Interviewer: What stands out most on this part of the target, TnpV from Bacillota?

Designer: A glutamate on a helix, with greasy residues close by. The binder is a nanobody, and its first loop sets an arginine against that acid. Every structure and ranking discussed here is a computer prediction, and none of it is a laboratory measurement.

Interviewer: Here are the two chains, each numbered sequentially from its first residue.

Target, TnpV: MKIKYHKVGDYYYPNLEINKDKVHLSKYGRMKLIFMKEYQKGLYFKLLSTNELNNYLQTIDVEASELYDQLLVDFKKKRNITGNMKEKNQMLWIQEMNNVEICIDELIKNEVIYA

Starting nanobody: QVQLVESGGGLVQAGGSLRLSCAASGIIFITYRMGWYRQAPGKERELVAGIGLLGAITYYADSVKGRFTISRDNAKNTVYLQMNSLKPEDTAVYYCAASRTLDFSNAYWGQGTQVTVSS

The two are predicted to dock like this:
């Protein structure tokens, strides 16, 4: 997906086509919103007052979700988590998948959301 | 220590092509948005192209749309700028930037690579 940017002063912001009546955010977009309202109030109110908040959150949400998917692929390959493992030892497969998903979630939270 | 090292600049005739590379180290590359800026003599530095964390989101300045393509290779921690149909007005020092923010506030910067387009 290619996103255009628009200039506000010296800064560039992504343009997303968003239905103003419906803004769909996944887990990470909602986490960012909560974080901004508590710890980035200046940015939150600036984006809200310029009607750019939903576009900003949607961009973060897309980036975080795509990163999650790629990291899941990479971690499963690195830890050799396979369908064969699932068939031979389902308990181990579940434990390894849970561990990977927790690691990915923490990385995205710390490096993307709470940044 | 964060380092961004640009390469691929040089002298080229108008209508020609160049490919810039920027190798990054000291960061978790896939958590940084990457961008190419340029600065011509006597002008302010301007964003030319930007690319999101995995490359699905890209931006181009109007002056380079259709001619320049930004890409990233996450396995090599490298971002590229393919510059085609070059014009004399593209002459500038090109800088690689890495940031966690969408507006590139508090970005890390490379040293720059000169691109000169002769008529």
């Amino acid at each position: 997906m290619k996103i255009k940017y628009h200039k506000v002063g010296d800064y560039y912001y992504p343009n997303l086509e968003i239905n103003k009546d419906k803004v769909h955010l996944s887990k990470y977009g909602r986490m960012k919103l909560i974080f901004m309202k508590e710890y980035q109030k200046g940015l939150y109110f600036k984006l809200l007052s310029t009607n750019e908040l939903n576009n900003y959150l949607q961009t973060i949400d897309v980036e975080a979700s795509e990163l999650y998917d790629q990291l899941l692929v990479d971690f499963k390959k690195k830890r050799n988590i396979t369908g064969n493992m699932k068939e031979k030892n389902q308990m181990l497969w579940i434990q390894e998948m849970n561990n990977v998903e927790i690691c990915i979630d923490e990385l995205i939270k710390n490096e993307v959301i709470y940044a | 220590q964060v380092q961004l090292v640009e390469s691929g600049g040089g002298l080229v005739q108008a209508g020609g092509s160049l490919r810039l590379s920027c190798a990054a180290s000291g960061i978790i590359f896939i958590t940084y948005r990457m961008g190419w800026y340029r600065q011509a003599p006597g002008k302010e530095r301007e964003l030319v192209a930007g690319i999101g964390l995995l490359g699905a989101i890209t931006y181009y300045a109007d002056s380079v749309k259709g001619r320049f393509t930004i890409s990233r290779d996450n396995a090599k921690n490298t971002v590229y700028l393919q510059m085609n149909s070059l014009k004399p007005e593209d002459t500038a020092v090109y800088y690689c930037a890495a940031s966690r923010t969408l507006d590139f506030s508090n970005a890390y910067w490379g040293q720059g690579t000169q691109v000169t387009v002769s008529s």

Interviewer: Which residues meet in that starting model?

Designer: The glutamate is the target's E63, and the binder's R33, in CDR1, forms a salt bridge with it. Nearby in CDR1, I30 lies against the target's L67 and T31 against its E111. From CDR2, L53 reaches E63 and V112, while L54 covers E66, L67 and Q70. From CDR3, R100 pairs with E111, and L102 sits among Y56, T59 and I60. The starting design is the first baseline.

Interviewer: Trial 1 is a single mutation in CDR2, A56G. What does removing that methyl group do?

Designer: It ranks better, so G56 is carried forward. In the baseline, A56 only grazes the target's E66, and G56 has no lasting contact at all. The contacts therefore don't explain the gain.

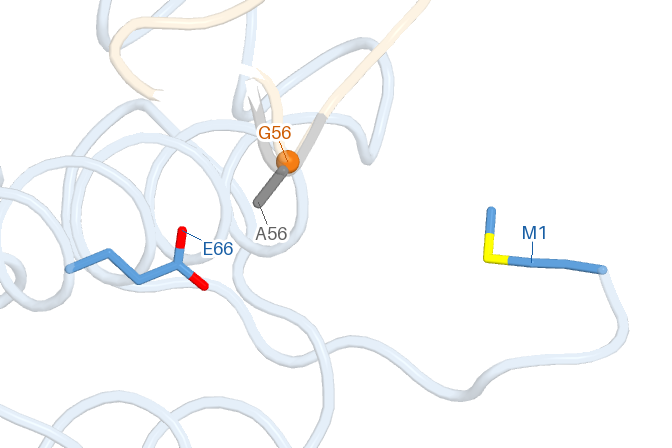
The A56G mutation in close-up, with the old side chain in gray, the new residue in orange, and the target's M1 and E66 in blue. These views use one predicted model apiece and draw its polar contacts as dashes; the discussion ignores those that don't recur across predictions.

Interviewer: Trial 2 pairs two CDR2 mutations, G52S and L53P. How do they fare together?

Designer: Computed binding goes far down, and the baseline stays. L53 touches E63 and V112 of the target, and its backbone also hydrogen-bonds to E63. With S52 and P53, the model finds no placement it trusts. Proline has no backbone NH to offer and it stiffens a loop, which may matter here, but the pair can't be separated.

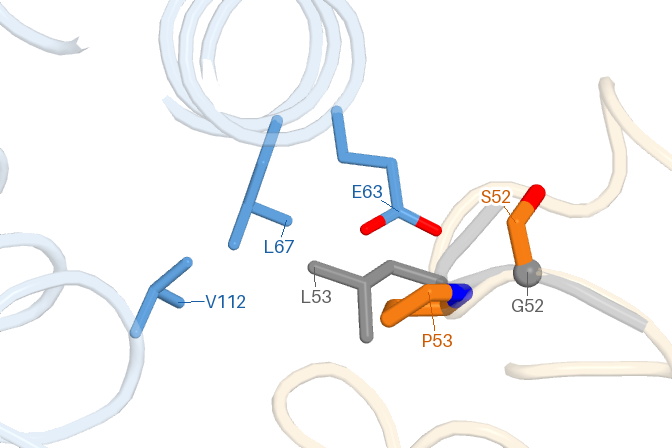
G52S and L53P laid onto the baseline's pose, near the target's E63, L67 and V112.

Interviewer: Trial 3 puts asparagine at two CDR2 positions, G52N and L54N. What happens?

Designer: The pair is predicted to be very harmful, so neither mutation is kept. L54 lies over the target's E66, L67 and Q70, and no reliable pose remains once both asparagines are in. Swapping a greasy side chain for a polar one probably weakens the cover over L67, though G52N could share the blame.

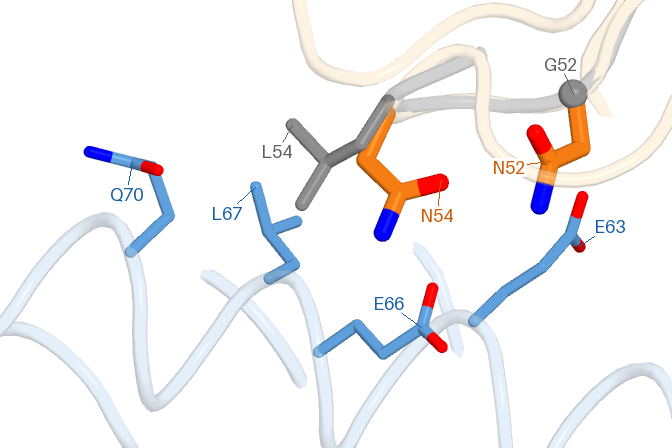
G52N and L54N laid onto the baseline's pose, beside the target's E63, E66, L67 and Q70.

Interviewer: Trial 4 combines R33Y in CDR1 with L53R in CDR2. One positive charge leaves and another arrives close by. Does that balance out?

Designer: No, the double mutant ranks far lower than the baseline. R33 holds the salt bridge to the target's E63, and L53 sits against E63 and V112. The variant has no dependable pose. An arginine at 53 apparently doesn't stand in for the one at 33, but this trial can't say which change costs more.

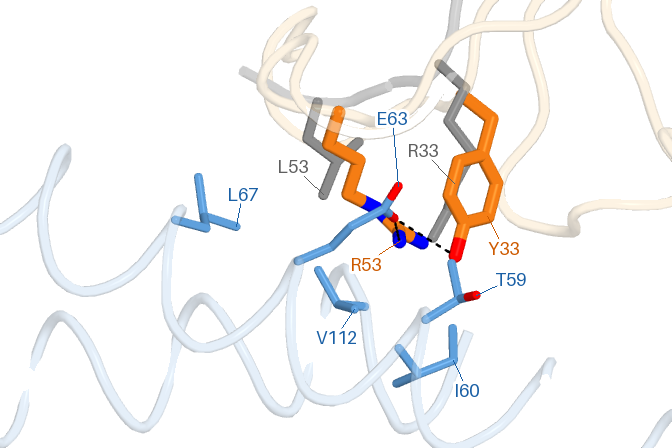
R33Y and L53R in close-up, with the target's T59, I60, E63, L67 and V112.

Interviewer: Trial 5 is a small one in CDR1, T31S. The hydroxyl stays and a methyl group goes. What is the result?

Designer: It ranks far worse, and T31 remains in the baseline. That threonine rests against E111 and V112 of the target, while the serine variant yields no pose the model is sure of. Losing one methyl removes some greasy surface near V112, yet the contacts hardly account for so large a drop.

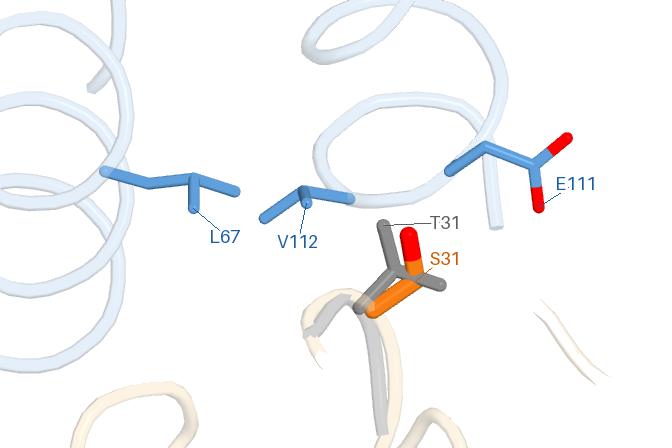
T31S laid onto the baseline's pose, facing the target's L67, E111 and V112.

Interviewer: Trial 6 moves to CDR3 with L102T. How does the smaller, more polar side chain do?

Designer: Computed binding falls a long way, so L102 stays. In the baseline it nestles among Y56, T59 and I60 on the target. With threonine, the predicted placement is no longer trustworthy. The likely reason is that threonine fills less of this mostly greasy spot. As a lone mutation, it puts the loss on this position.

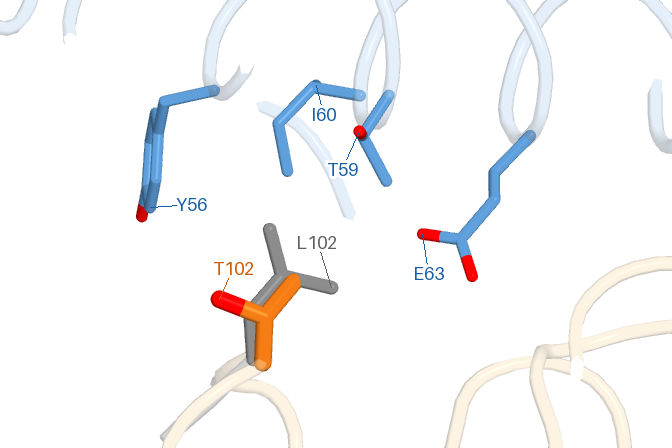
L102T laid onto the baseline's pose, with the target's Y56, T59, I60 and E63.

Interviewer: Trial 7 returns to CDR1 with R33N alone. Can a neutral polar residue do the job?

Designer: It is predicted to be strongly harmful, and the baseline is unchanged. R33 makes the salt bridge with the target's E63. Asparagine is polar but carries no charge, so it can't replace that bridge, and the model loses its confident pose.

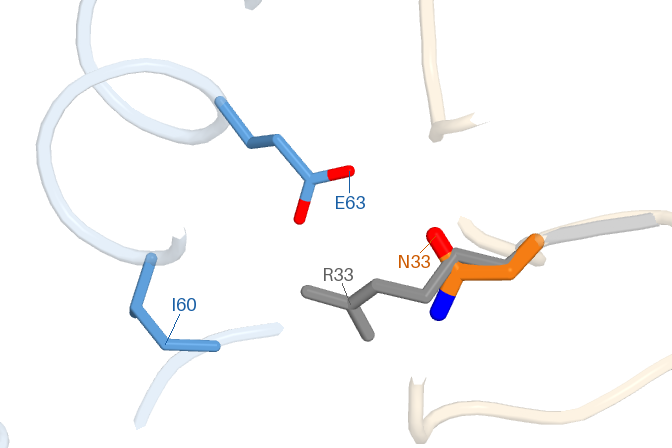
R33N laid onto the baseline's pose, near the target's I60 and E63.

Interviewer: Trial 8 tests the same position with R33S. Does a smaller side chain fit any better?

Designer: It also ranks far below the baseline, which keeps R33. The same bridge to E63 is given up, and again no convincing pose appears. Serine is both short and uncharged, so the inference from asparagine holds: this spot seems to need a positive charge.

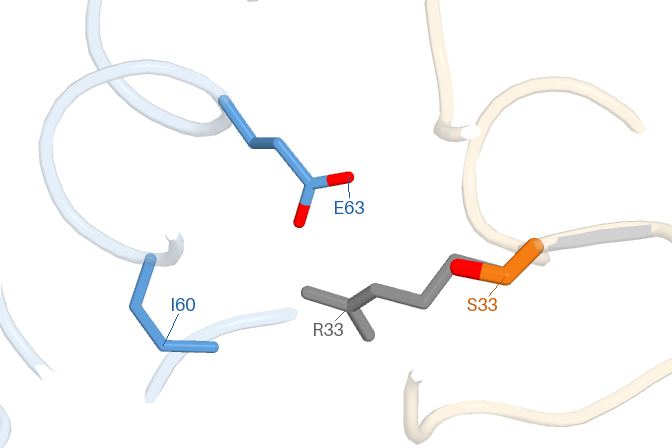
R33S laid onto the baseline's pose, near the target's I60 and E63.

Interviewer: Trial 9 joins T31W in CDR1 with L54M in CDR2. What do they do as a pair?

Designer: Together they rank better, and both are carried forward. T31 touches E111 and V112, whereas W31 covers those two plus L67 and L107 of the target. M54 keeps the contacts L54 had, with E66, L67 and Q70. The whole pose shifts too: L53 gains L67, while I57 trades E63 for T59 and V62. The broad aromatic ring may help by covering more greasy surface, but no trial isolates it from L54M.

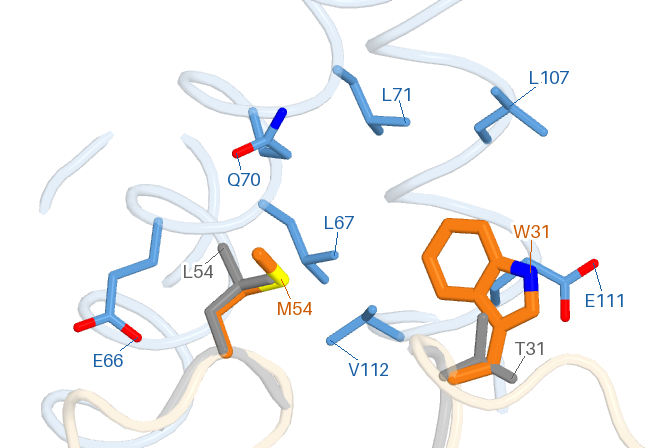
T31W and L54M in the new pose with the old binder laid over it, beside the target's E66, L67, Q70, L71, L107, E111 and V112.

Interviewer: Trial 10 is L53I, one greasy residue for another in CDR2. Is it an even swap?

Designer: Not quite; it ranks worse, though not drastically, and L53 stays. The backbone hydrogen bond to the target's E63 survives, as does the contact with V112. The side chain's contacts with E63 and L67 are gone. Since the two residues are about equally greasy, the difference probably lies in their shape.

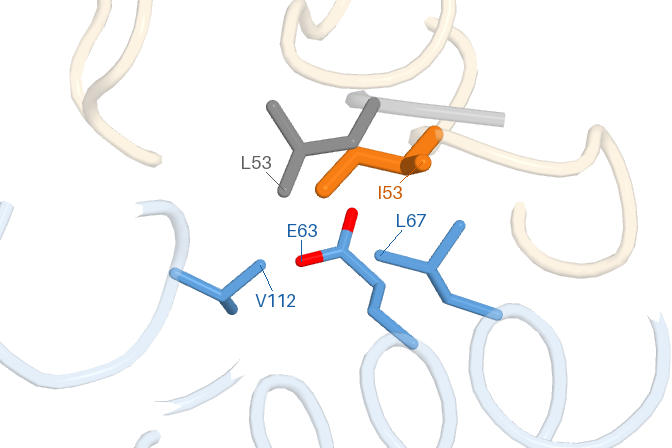
L53I in close-up, with the target's E63, L67 and V112.

Interviewer: Trial 11 changes W31Y in CDR1 and D103E in CDR3. How does this pair rank?

Designer: Higher than the baseline, so Y31 and E103 both go forward. Y31 keeps L67 and E111 but lets go of L107 and V112. At 103, the aspartate has no lasting contact in the baseline, while E103 reaches Y11 and L43 of the target and hydrogen-bonds with Y56. The extra length of glutamate plausibly allows that reach. The pose moves as well, and the two mutations aren't tested apart.

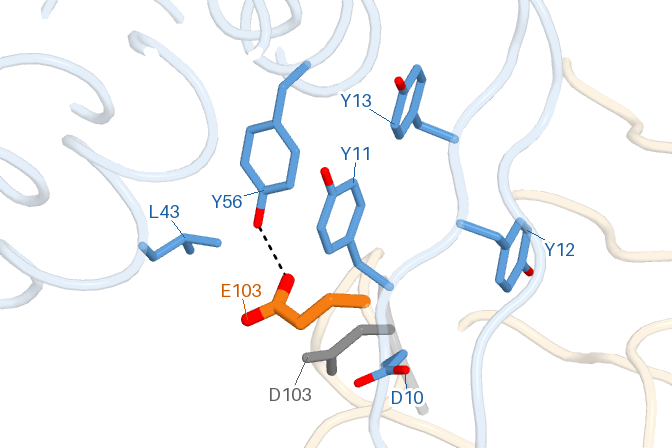
D103E in close-up, among the target's D10, Y11, Y12, Y13, L43 and Y56.

Interviewer: Trial 12 brings two charges into CDR2, G50E and L53K. What is the prediction?

Designer: Computed binding drops sharply, and neither is kept. G50 lightly brushes the target's Y12, and L53 lies against E63 and V112. The variant has no pose worth relying on. A lysine near E63 might sound attractive, but it gives up leucine's greasy contact with V112. G50E may contribute just as much to the loss.

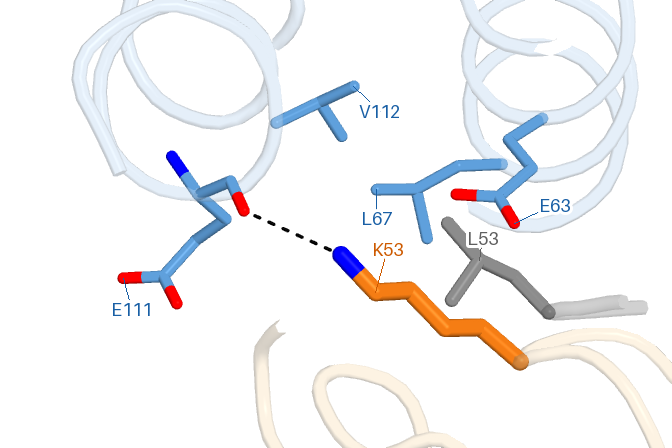
L53K in close-up, with the target's E63, L67, E111 and V112.

Interviewer: Trial 13 is Y59N, at the edge of CDR2. Does losing the aromatic ring matter?

Designer: It is predicted to be harmless: the ranking is about the same, and the baseline keeps Y59. The tyrosine sits against the target's Y12, while N59 makes only light contact with I3, P14 and N15 in a slightly different pose. This position seems to carry little of the predicted binding.

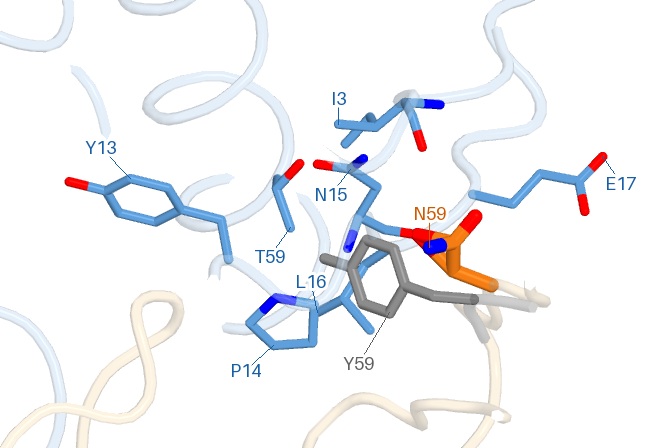
Y59N in close-up, with the target's I3, Y13, P14, N15, L16, E17 and T59.

Interviewer: Trial 14 is G52E, this time without a partner mutation. What does it show?

Designer: It ranks far worse, so the glycine stays. G52 just skims the target's E63, and with glutamate there the pose is no longer credible. A negative charge beside E63 should repel. The pairs with serine and asparagine at 52 failed too, so a side chain of any kind may be unwelcome.

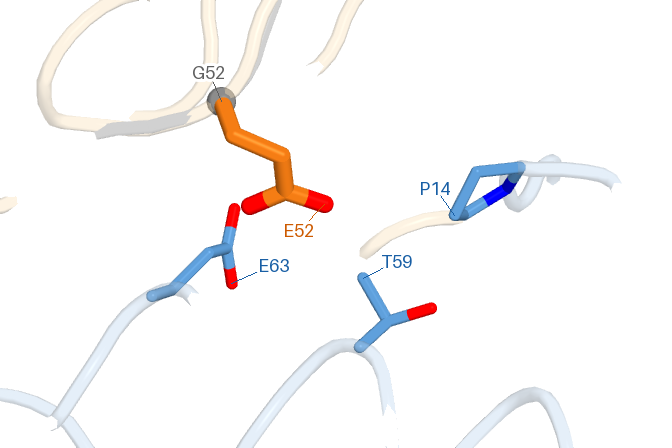
G52E laid onto the baseline's pose, near the target's P14, T59 and E63.

Interviewer: Trial 15 puts leucine at two places, Y59L in CDR2 and R100L in CDR3. How does that go?

Designer: Very badly in the predictions; the pair ranks far lower, and the baseline stands. Y59 touches Y12, and R100 forms a salt bridge with the target's E111 while also lying against A115. No reliable pose is left. Leucine can't pair with E111, which makes the lost charge a reasonable suspect, though not an isolated one.

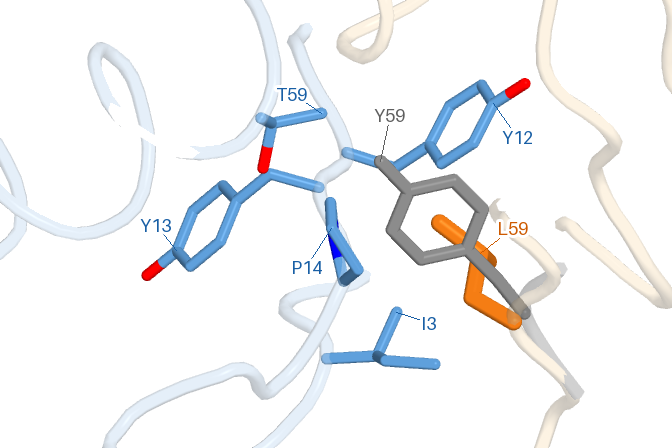
Y59L laid onto the baseline's pose, with the target's I3, Y12, Y13, P14 and T59.

Interviewer: Trial 16 combines M54K in CDR2 with R100T in CDR3. What becomes of the interface?

Designer: The two are predicted to be very harmful together, and both are dropped. M54 covers E66, L67 and Q70, and R100 pairs with E111. The model can't place the variant with confidence. Threonine, like leucine, has no charge to offer E111, but M54K could also be responsible.

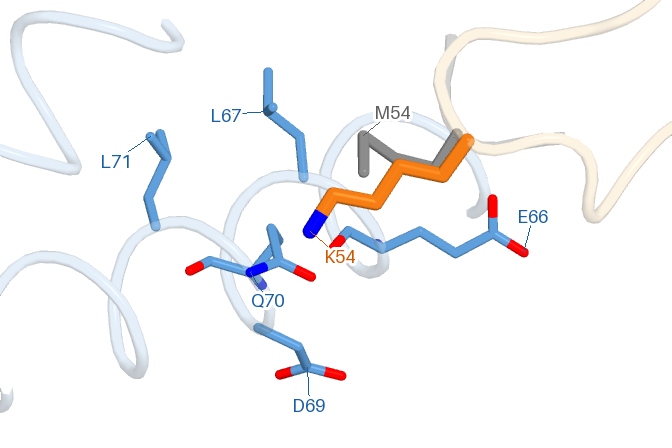
M54K laid onto the baseline's pose, with the target's E66, L67, D69, Q70 and L71.

Interviewer: Which design comes out on top overall?

Designer: The baseline left by trial 11, which ranks far better than the start. It carries T31Y, L54M, A56G and D103E, and its predicted interface is confident.

Best design: QVQLVESGGGLVQAGGSLRLSCAASGIIFIYYRMGWYRQAPGKERELVAGIGLMGGITYYADSVKGRFTISRDNAKNTVYLQMNSLKPEDTAVYYCAASRTLEFSNAYWGQGTQVTVSS

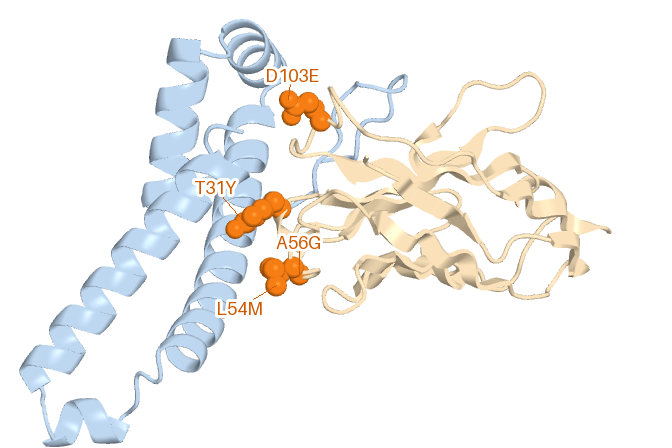
The whole complex, with the target in pale blue, the binder in pale orange, and the side chains that differ from the start as orange spheres.

Interviewer: So what does this target want from a binder?

Designer: The predictions favor an arginine at binder position 33 facing the target's E63, since every replacement tried there fares far worse. They also favor keeping R100 opposite E111, although it was only ever changed alongside another residue. Greasy side chains suit 53, 54 and 102: leucine at 53 and 102, and leucine or methionine at 54. Position 31 does well with a large aromatic, and 103 with a glutamate that reaches Y56, but both gains came in pairs.

Interviewer: And what is best avoided?

Designer: Any side chain at position 52, polar or charged replacements at the greasy positions, and the loss of either arginine. Position 59 looks more forgiving, at least toward asparagine. Glycine at 56 is favored for reasons the contacts don't show.